Side-chain swaps in a nanobody against a DUF4325 protein

The target is a DUF4325 domain-containing protein from Bacteroidota: MEIKYKINIAKDFSPYPAGRYRTEGKTSGEVFLYDHLMAKLTAAIYENVLLEVDLTGMNGYPSSFISGSFGKFSYELGKLIGKKEASNLLLKHISFVCSDSNAKIKAFQDEINNPITKK

The starting binder is a nanobody, numbered sequentially along its chain: EVQLVESGGGLVQPGRSLTLSCAASGFPFRSSDMGWYRQAPGKQRELVAAIIFGRINYADSVKGRFTISRDNAKNSIYLQMNSLRPEDTALYYCARLLVGYEPDGNVWGQGTQVTVSS

Predicted complex (target, then binder):
Amino acid sequence: MEIKYKINIAKDFSPYPAGRYRTEGKTSGEVFLYDHLMAKLTAAIYENVLLEVDLTGMNGYPSSFISGSFGKFSYELGKLIGKKEASNLLLKHISFVCSDSNAKIKAFQDEINNPITKK
Amino acid sequence: EVQLVESGGGLVQPGRSLTLSCAASGFPFRSSDMGWYRQAPGKQRELVAAIIFGRINYADSVKGRFTISRDNAKNSIYLQMNSLRPEDTALYYCARLLVGYEPDGNVWGQGTQVTVSS
Repeated sequence: MEIKYKINIAKDFSPYPAGRYRTEGKTSGEVFLYDHLMAKLTAAIYENVLLEVDLTGMNGYPSSFISGSFGKFSYELGKLIGKKEASNLLLKHISFVCSDSNAKIKAFQDEINNPITKK
Repeated sequence: EVQLVESGGGLVQPGRSLTLSCAASGFPFRSSDMGWYRQAPGKQRELVAAIIFGRINYADSVKGRFTISRDNAKNSIYLQMNSLRPEDTALYYCARLLVGYEPDGNVWGQGTQVTVSS
């Protein structure tokens, strides 16, 4: 499967993302989801290609950011097609890469697989 | 701008069939997620069937009886409803779905009534 879309969170958004909700700041998970992630991820799924998400250069990866972005998308999609099918579809079309930590990749993948549902 | 027009509802006897249609306009239909919801009196609106990222999904209560289909040339989706039961009585809505999050981000049609009664 071809890589057609790319995001580097640190360079394209913030090396210090924080917060879940848009009201918590401009570097929150919801801002990233709606302003950066959604268009590329939905395009990748429709076109049957990969979105590469490069986690290199992030100085942290707070659970609130991951849950408000990737977790939220997985959760909302899961309401429509089932939780397992949503996580499988997302992980099929997202290629997480990180040259400085494997722990970052696991944290993002884990949230897609088991999104936090609290509001 | 965006319009969804449902048709094909009516009064039918249990065990019979109906086909609902939804004509869409005002958005790129081929790349849009679409679905059918229903709302019975006194109940919340519930998902019946959807085409999401080209995949078909059904509510458990209608699996094996209902079939959703899509005709991109006609900008339309359909719901073939077989073996209808009284509990299928509801107002059926066509929807353009915005996957991700937006509690009211869907675009809805006005609905078409399906009544299953002896």

All structures and binding effects here are computed estimates, which only experiments could confirm.

Q: Binder R55, in CDR2, lies near the like-charged target K92. What does R55E do?

A: Predicted binding is about level, so the starting design remains the incumbent, the best so far. Glutamate finds no lasting contact, suggesting that reversing the charge offers little.

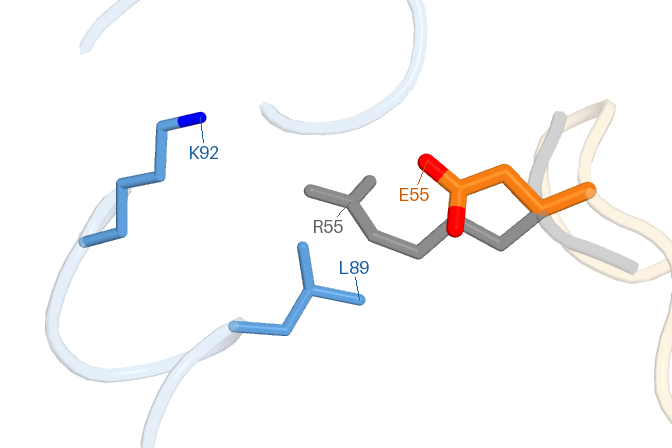
R55E near target L89 and K92, with the old side chain gray, the new one orange and target residues blue. Dashes in these pictures mark polar contacts in a single prediction; a bond that most other predictions lack is treated as absent in the text.

Q: Binder S31, in CDR1, makes a backbone hydrogen bond to target Y46. How does S31F fare?

A: The modelled interface is comparable, and the incumbent stays. The ring rests on target Y46 and binder R55 meets target E85, but framework L47 loses target L80, perhaps offsetting those gains.

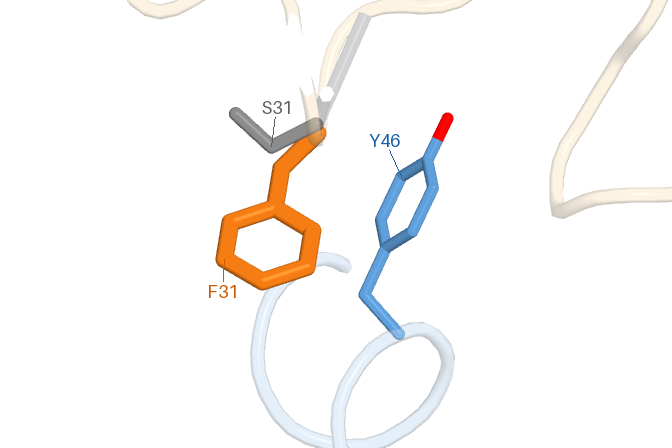
S31F beside target Y46.

Q: Binder S32 only grazes target Y46. What follows from S32W?

A: This design is expected to be a much weaker binder and is dropped. No reliable pose emerges; tryptophan may be too bulky here.

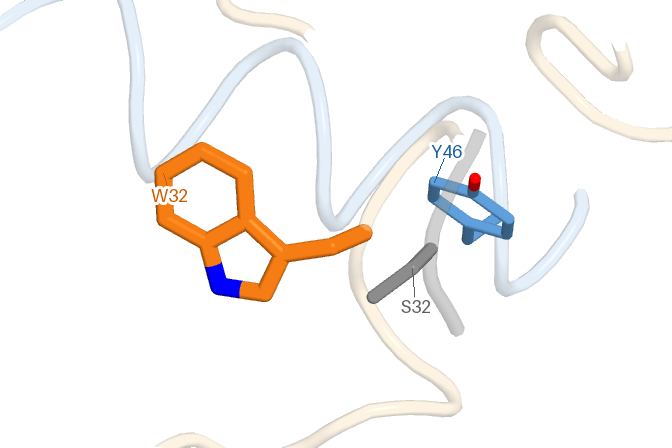
S32W with target Y46.

Q: What if R55S replaces the binder's arginine near target K92 with a small polar residue?

A: The modelled interface holds steady, and the incumbent stands. Serine has no consistent partner, so removing the positive charge seems insufficient.

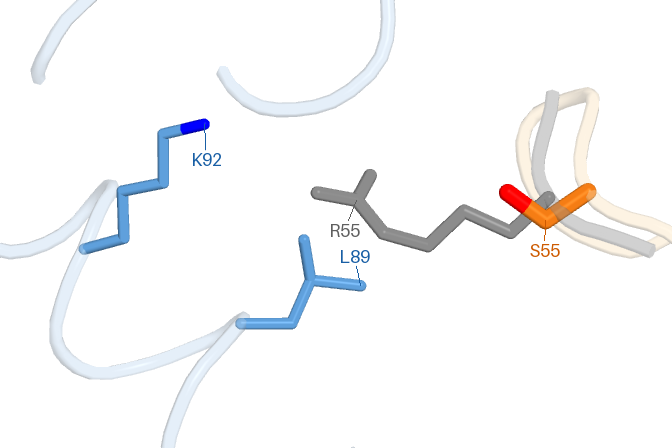
R55S with target L89 and K92.

Q: Binder I52, in CDR2, sits against target L80 and I81. How does I52F compare?

A: The modelled interface deteriorates, so isoleucine stays. The pose becomes uncertain, possibly because a rigid ring crowds the target helix.

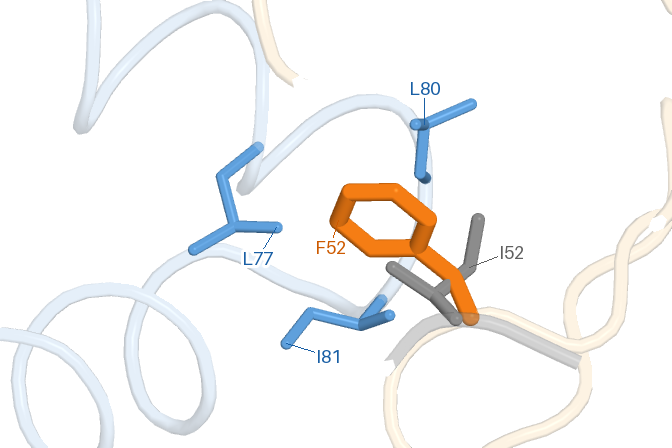
I52F with target L77, L80 and I81.

Q: Binder F53 contacts target T42, I45, Y46, L77 and L89. What happens with F53L?

A: A weaker binder is expected, and the swap is discarded. The complex cannot be placed reliably. Leucine is hydrophobic but probably cannot cover this patch as the ring does.

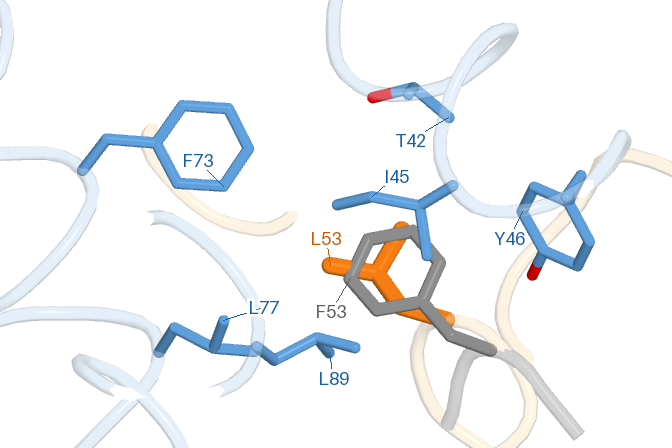
F53L among target T42, I45, Y46, F73, L77 and L89.

Q: Binder F53 occupies that patch, while V99 in CDR3 touches target F73 and L77. What do F53P and V99I do together?

A: The modelled interface deteriorates sharply, and neither swap is kept. There is no dependable pose. Proline removes the aromatic ring and constrains the backbone, making it a likely culprit, though the two effects cannot be separated.

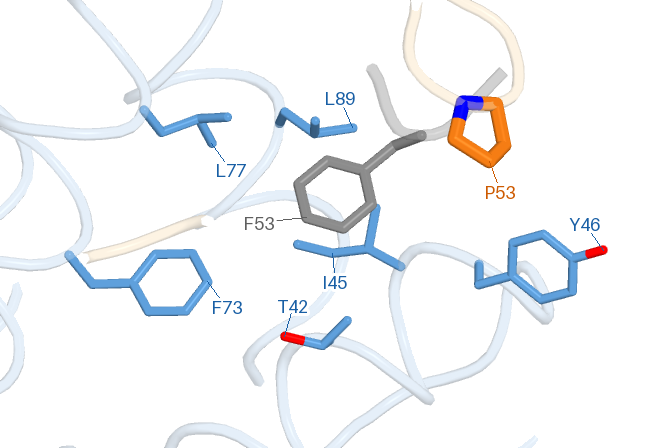
F53P among target T42, I45, Y46, F73, L77 and L89.

Q: How does F53I fare, putting a branched chain where the binder's ring meets target I45, L77 and their neighbours?

A: It is expected to give a weaker binder, so F53 remains. The pose is unresolved; as with leucine, hydrophobicity alone appears inadequate.

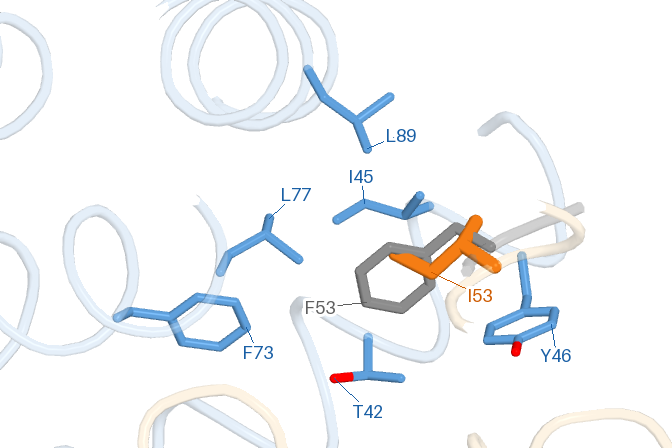
F53I among target T42, I45, Y46, F73, L77 and L89.

Q: Binder Y101, in CDR3, leans on target Y34. What does Y101V change?

A: Predicted binding is similar, leaving the incumbent in place. Valine touches target L33, Y34 and M38, and binder L98 also reaches M38. These contacts may compensate for the lost ring.

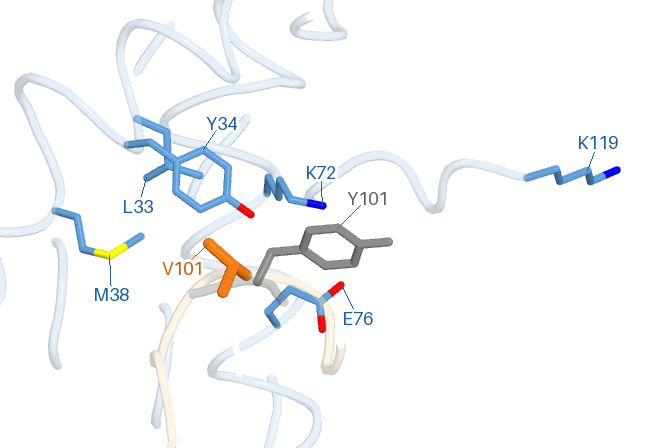
Y101V with target L33, Y34, M38, K72, E76 and K119.

Q: R55M exchanges the binder's charge near target K92 for a flexible nonpolar chain. What results?

A: The modelled interface is no better or worse, and the swap is set aside. Methionine only brushes target I81 and L89, perhaps too mobile to settle there.

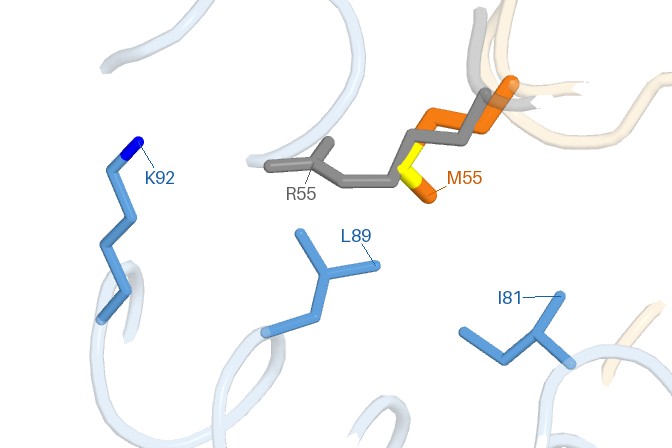
R55M with target I81, L89 and K92.

Q: What does F53H do to the binder's contact with the patch around target I45, Y46 and L77?

A: A far weaker binder is expected, and the incumbent holds. No trustworthy pose is found. Histidine is aromatic, but its smaller, polar ring probably suits this greasy surface poorly.

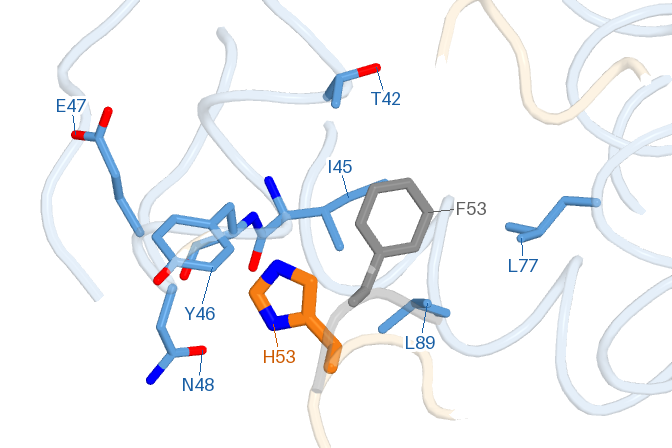
F53H among target T42, I45, Y46, E47, N48, L77 and L89.

Q: Binder R55 still sits near target K92. How does R55I compare?

A: The modelled interface improves, and this design becomes the incumbent. Isoleucine nestles against target I81 and L89. Since glutamate, serine and methionine also remove the positive charge, the gain likely comes from the fit of a compact, branched hydrophobe.

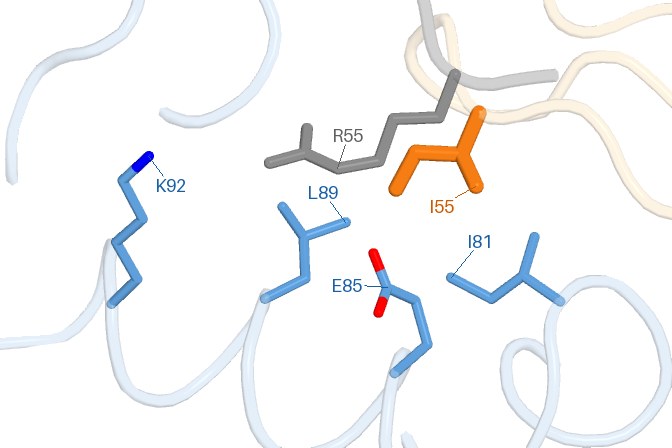
R55I with target I81, E85, L89 and K92.

Q: Binder E102, in CDR3, lies close to another acid, target E76. What follows from E102Y?

A: Expected binding hardly moves, so E102 stays. The new residue makes a backbone hydrogen bond to target Y34; the contacts do not explain why this brings no gain.

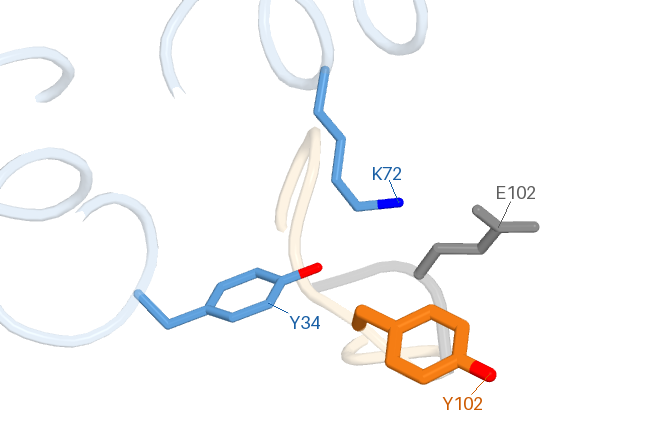
E102Y with target Y34 and K72, the old binder overlaid on the new pose.

Q: Binder S31 now rests against target Y46 besides making its backbone hydrogen bond. What does S31R do?

A: The design is expected to be a stronger binder and takes over as incumbent. Arginine keeps both contacts and adds a salt bridge to target E47, although binder I55 loses target I81. A long polar side chain seems to suit this spot beside a ring and an acid.

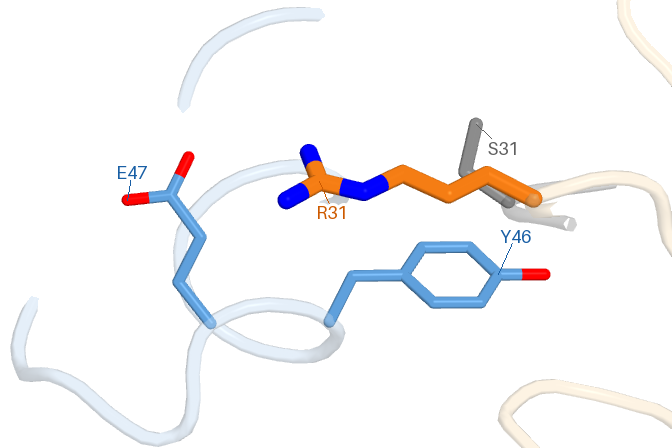
S31R with target Y46 and E47.

Q: Binder I52 touches target L80 and I81. What happens when I52V shortens it by one carbon?

A: The modelled interface improves, and the swap is carried forward. Valine has the same partners, so contacts alone give no explanation. Given the setback with phenylalanine, space here may be tight.

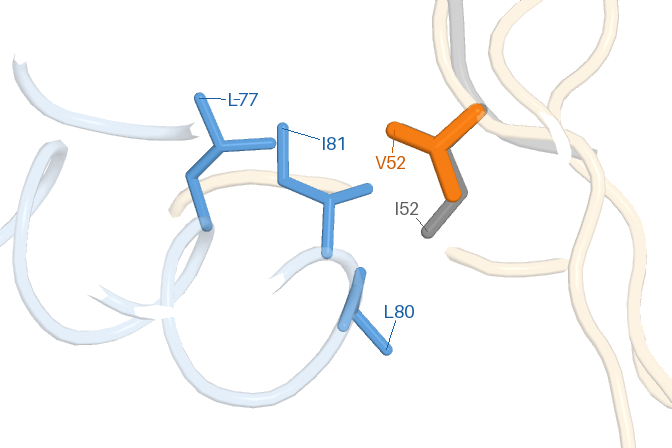
I52V with target L77, L80 and I81.

Q: Binder F53 now meets target F73 as well as T42, I45, Y46, L77 and L89. How does F53S fare?

A: The modelled interface deteriorates severely, and F53 is retained. Serine merely skims target I45, and binder R31 loses its backbone hydrogen bond to target Y46. The ring may therefore also help hold CDR1 against the target.

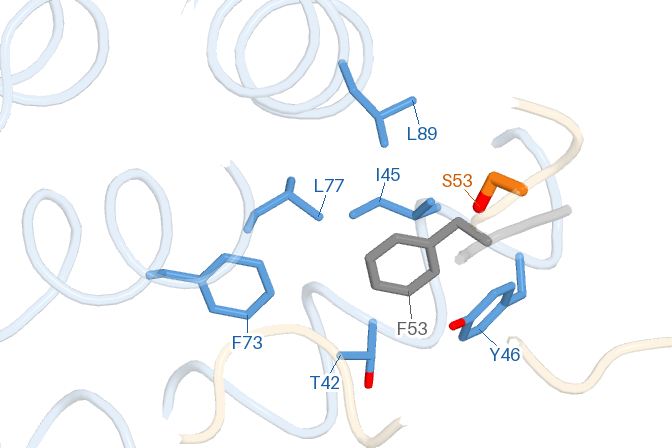
F53S among target T42, I45, Y46, F73, L77 and L89.

Q: In CDR3, binder L97 contacts target L80, while G100 lies in faint contact with target L33, Y34, M38, K72, F73 and E76. What do L97I and G100L do together?

A: A stronger binder is expected, and both swaps enter the incumbent. I97 keeps target L80, while L100 presses against target L33, Y34, M38, F73 and E76, with a backbone hydrogen bond to Y34. Binder V99 loses target F73 and L77, and binder E102 trades a salt bridge with target K72 for contact with L80. Filling the space beside glycine plausibly drives the gain, but neither swap is tested alone.

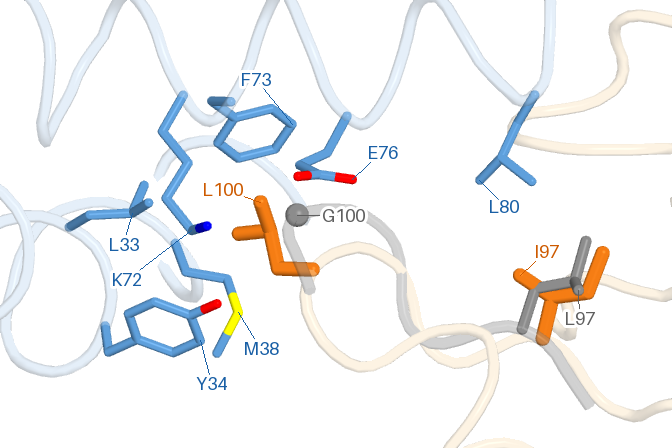
G100L and L97I with target L33, Y34, M38, K72, F73, E76 and L80.

Q: Binder R31 lies against target Y46 and makes a backbone hydrogen bond to it. What does R31Q change?

A: Predicted binding is essentially unchanged, so arginine stays. Glutamine preserves both contacts. The incumbent no longer shows the salt bridge to target E47, suggesting that length and polarity matter more than charge.

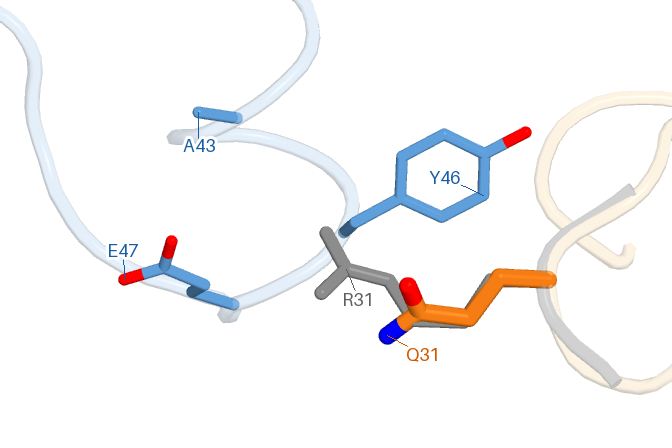
R31Q with target A43, Y46 and E47.

Q: Binder I55 again touches both target I81 and L89. What comes of I55Y?

A: The modelled interface deteriorates, and the swap is rejected. Tyrosine keeps both partners and adds target E85, but its bulky, polar-tipped ring probably fits less well despite the wider reach.

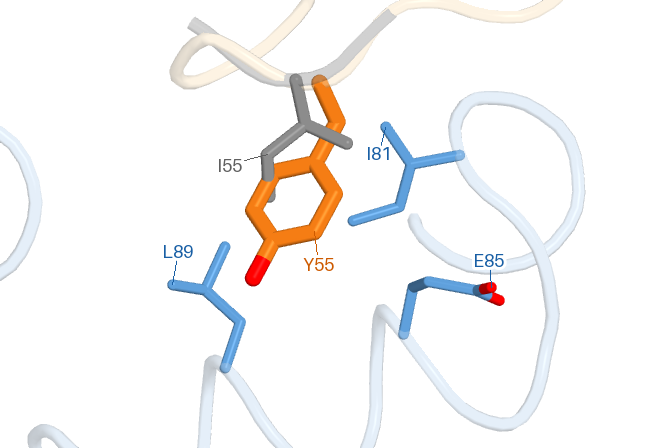
I55Y with target I81, E85 and L89.

The best design overall carries S31R, I52V, R55I, L97I and G100L. Its interface is modelled with confidence, and it is expected to be a much stronger binder than the start: EVQLVESGGGLVQPGRSLTLSCAASGFPFRRSDMGWYRQAPGKQRELVAAIVFGIINYADSVKGRFTISRDNAKNSIYLQMNSLRPEDTALYYCARILVLYEPDGNVWGQGTQVTVSS

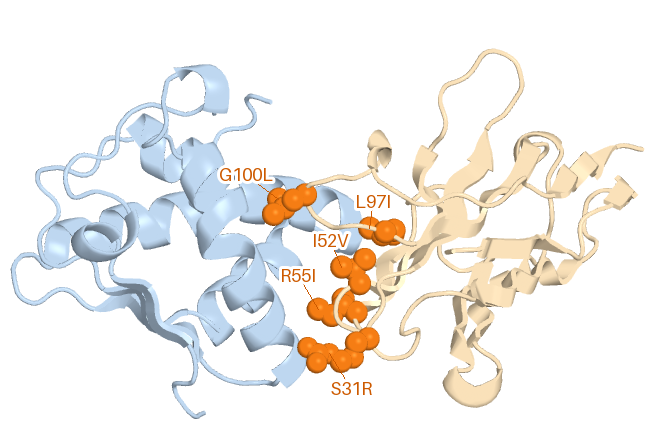
The final complex, with the target pale blue, the binder pale orange and side chains that differ from the start as orange spheres.

Against this target, the predictions favor closely fitted hydrophobic side chains on a largely helical surface. Binder position 53 calls for phenylalanine, spanning target T42, I45, Y46, L77 and L89. Compact, branched residues suit binder positions 52 and 55, around target L80, I81 and L89, with binder L47, N57 and I97 also meeting L80. Leucine at binder position 100, favored together with I97, covers the patch around target Y34, M38 and F73.

At target Y46, the favored design keeps hydrogen bonds from binder D33 and the backbone of position 31, where a long polar residue such as arginine or glutamine does well. Binder positions 101 and 102 tolerate the swaps tried. The predictions argue against replacing binder F53, against large rings at binder positions 32, 52 and 55, and against relying on the removal of a like charge alone.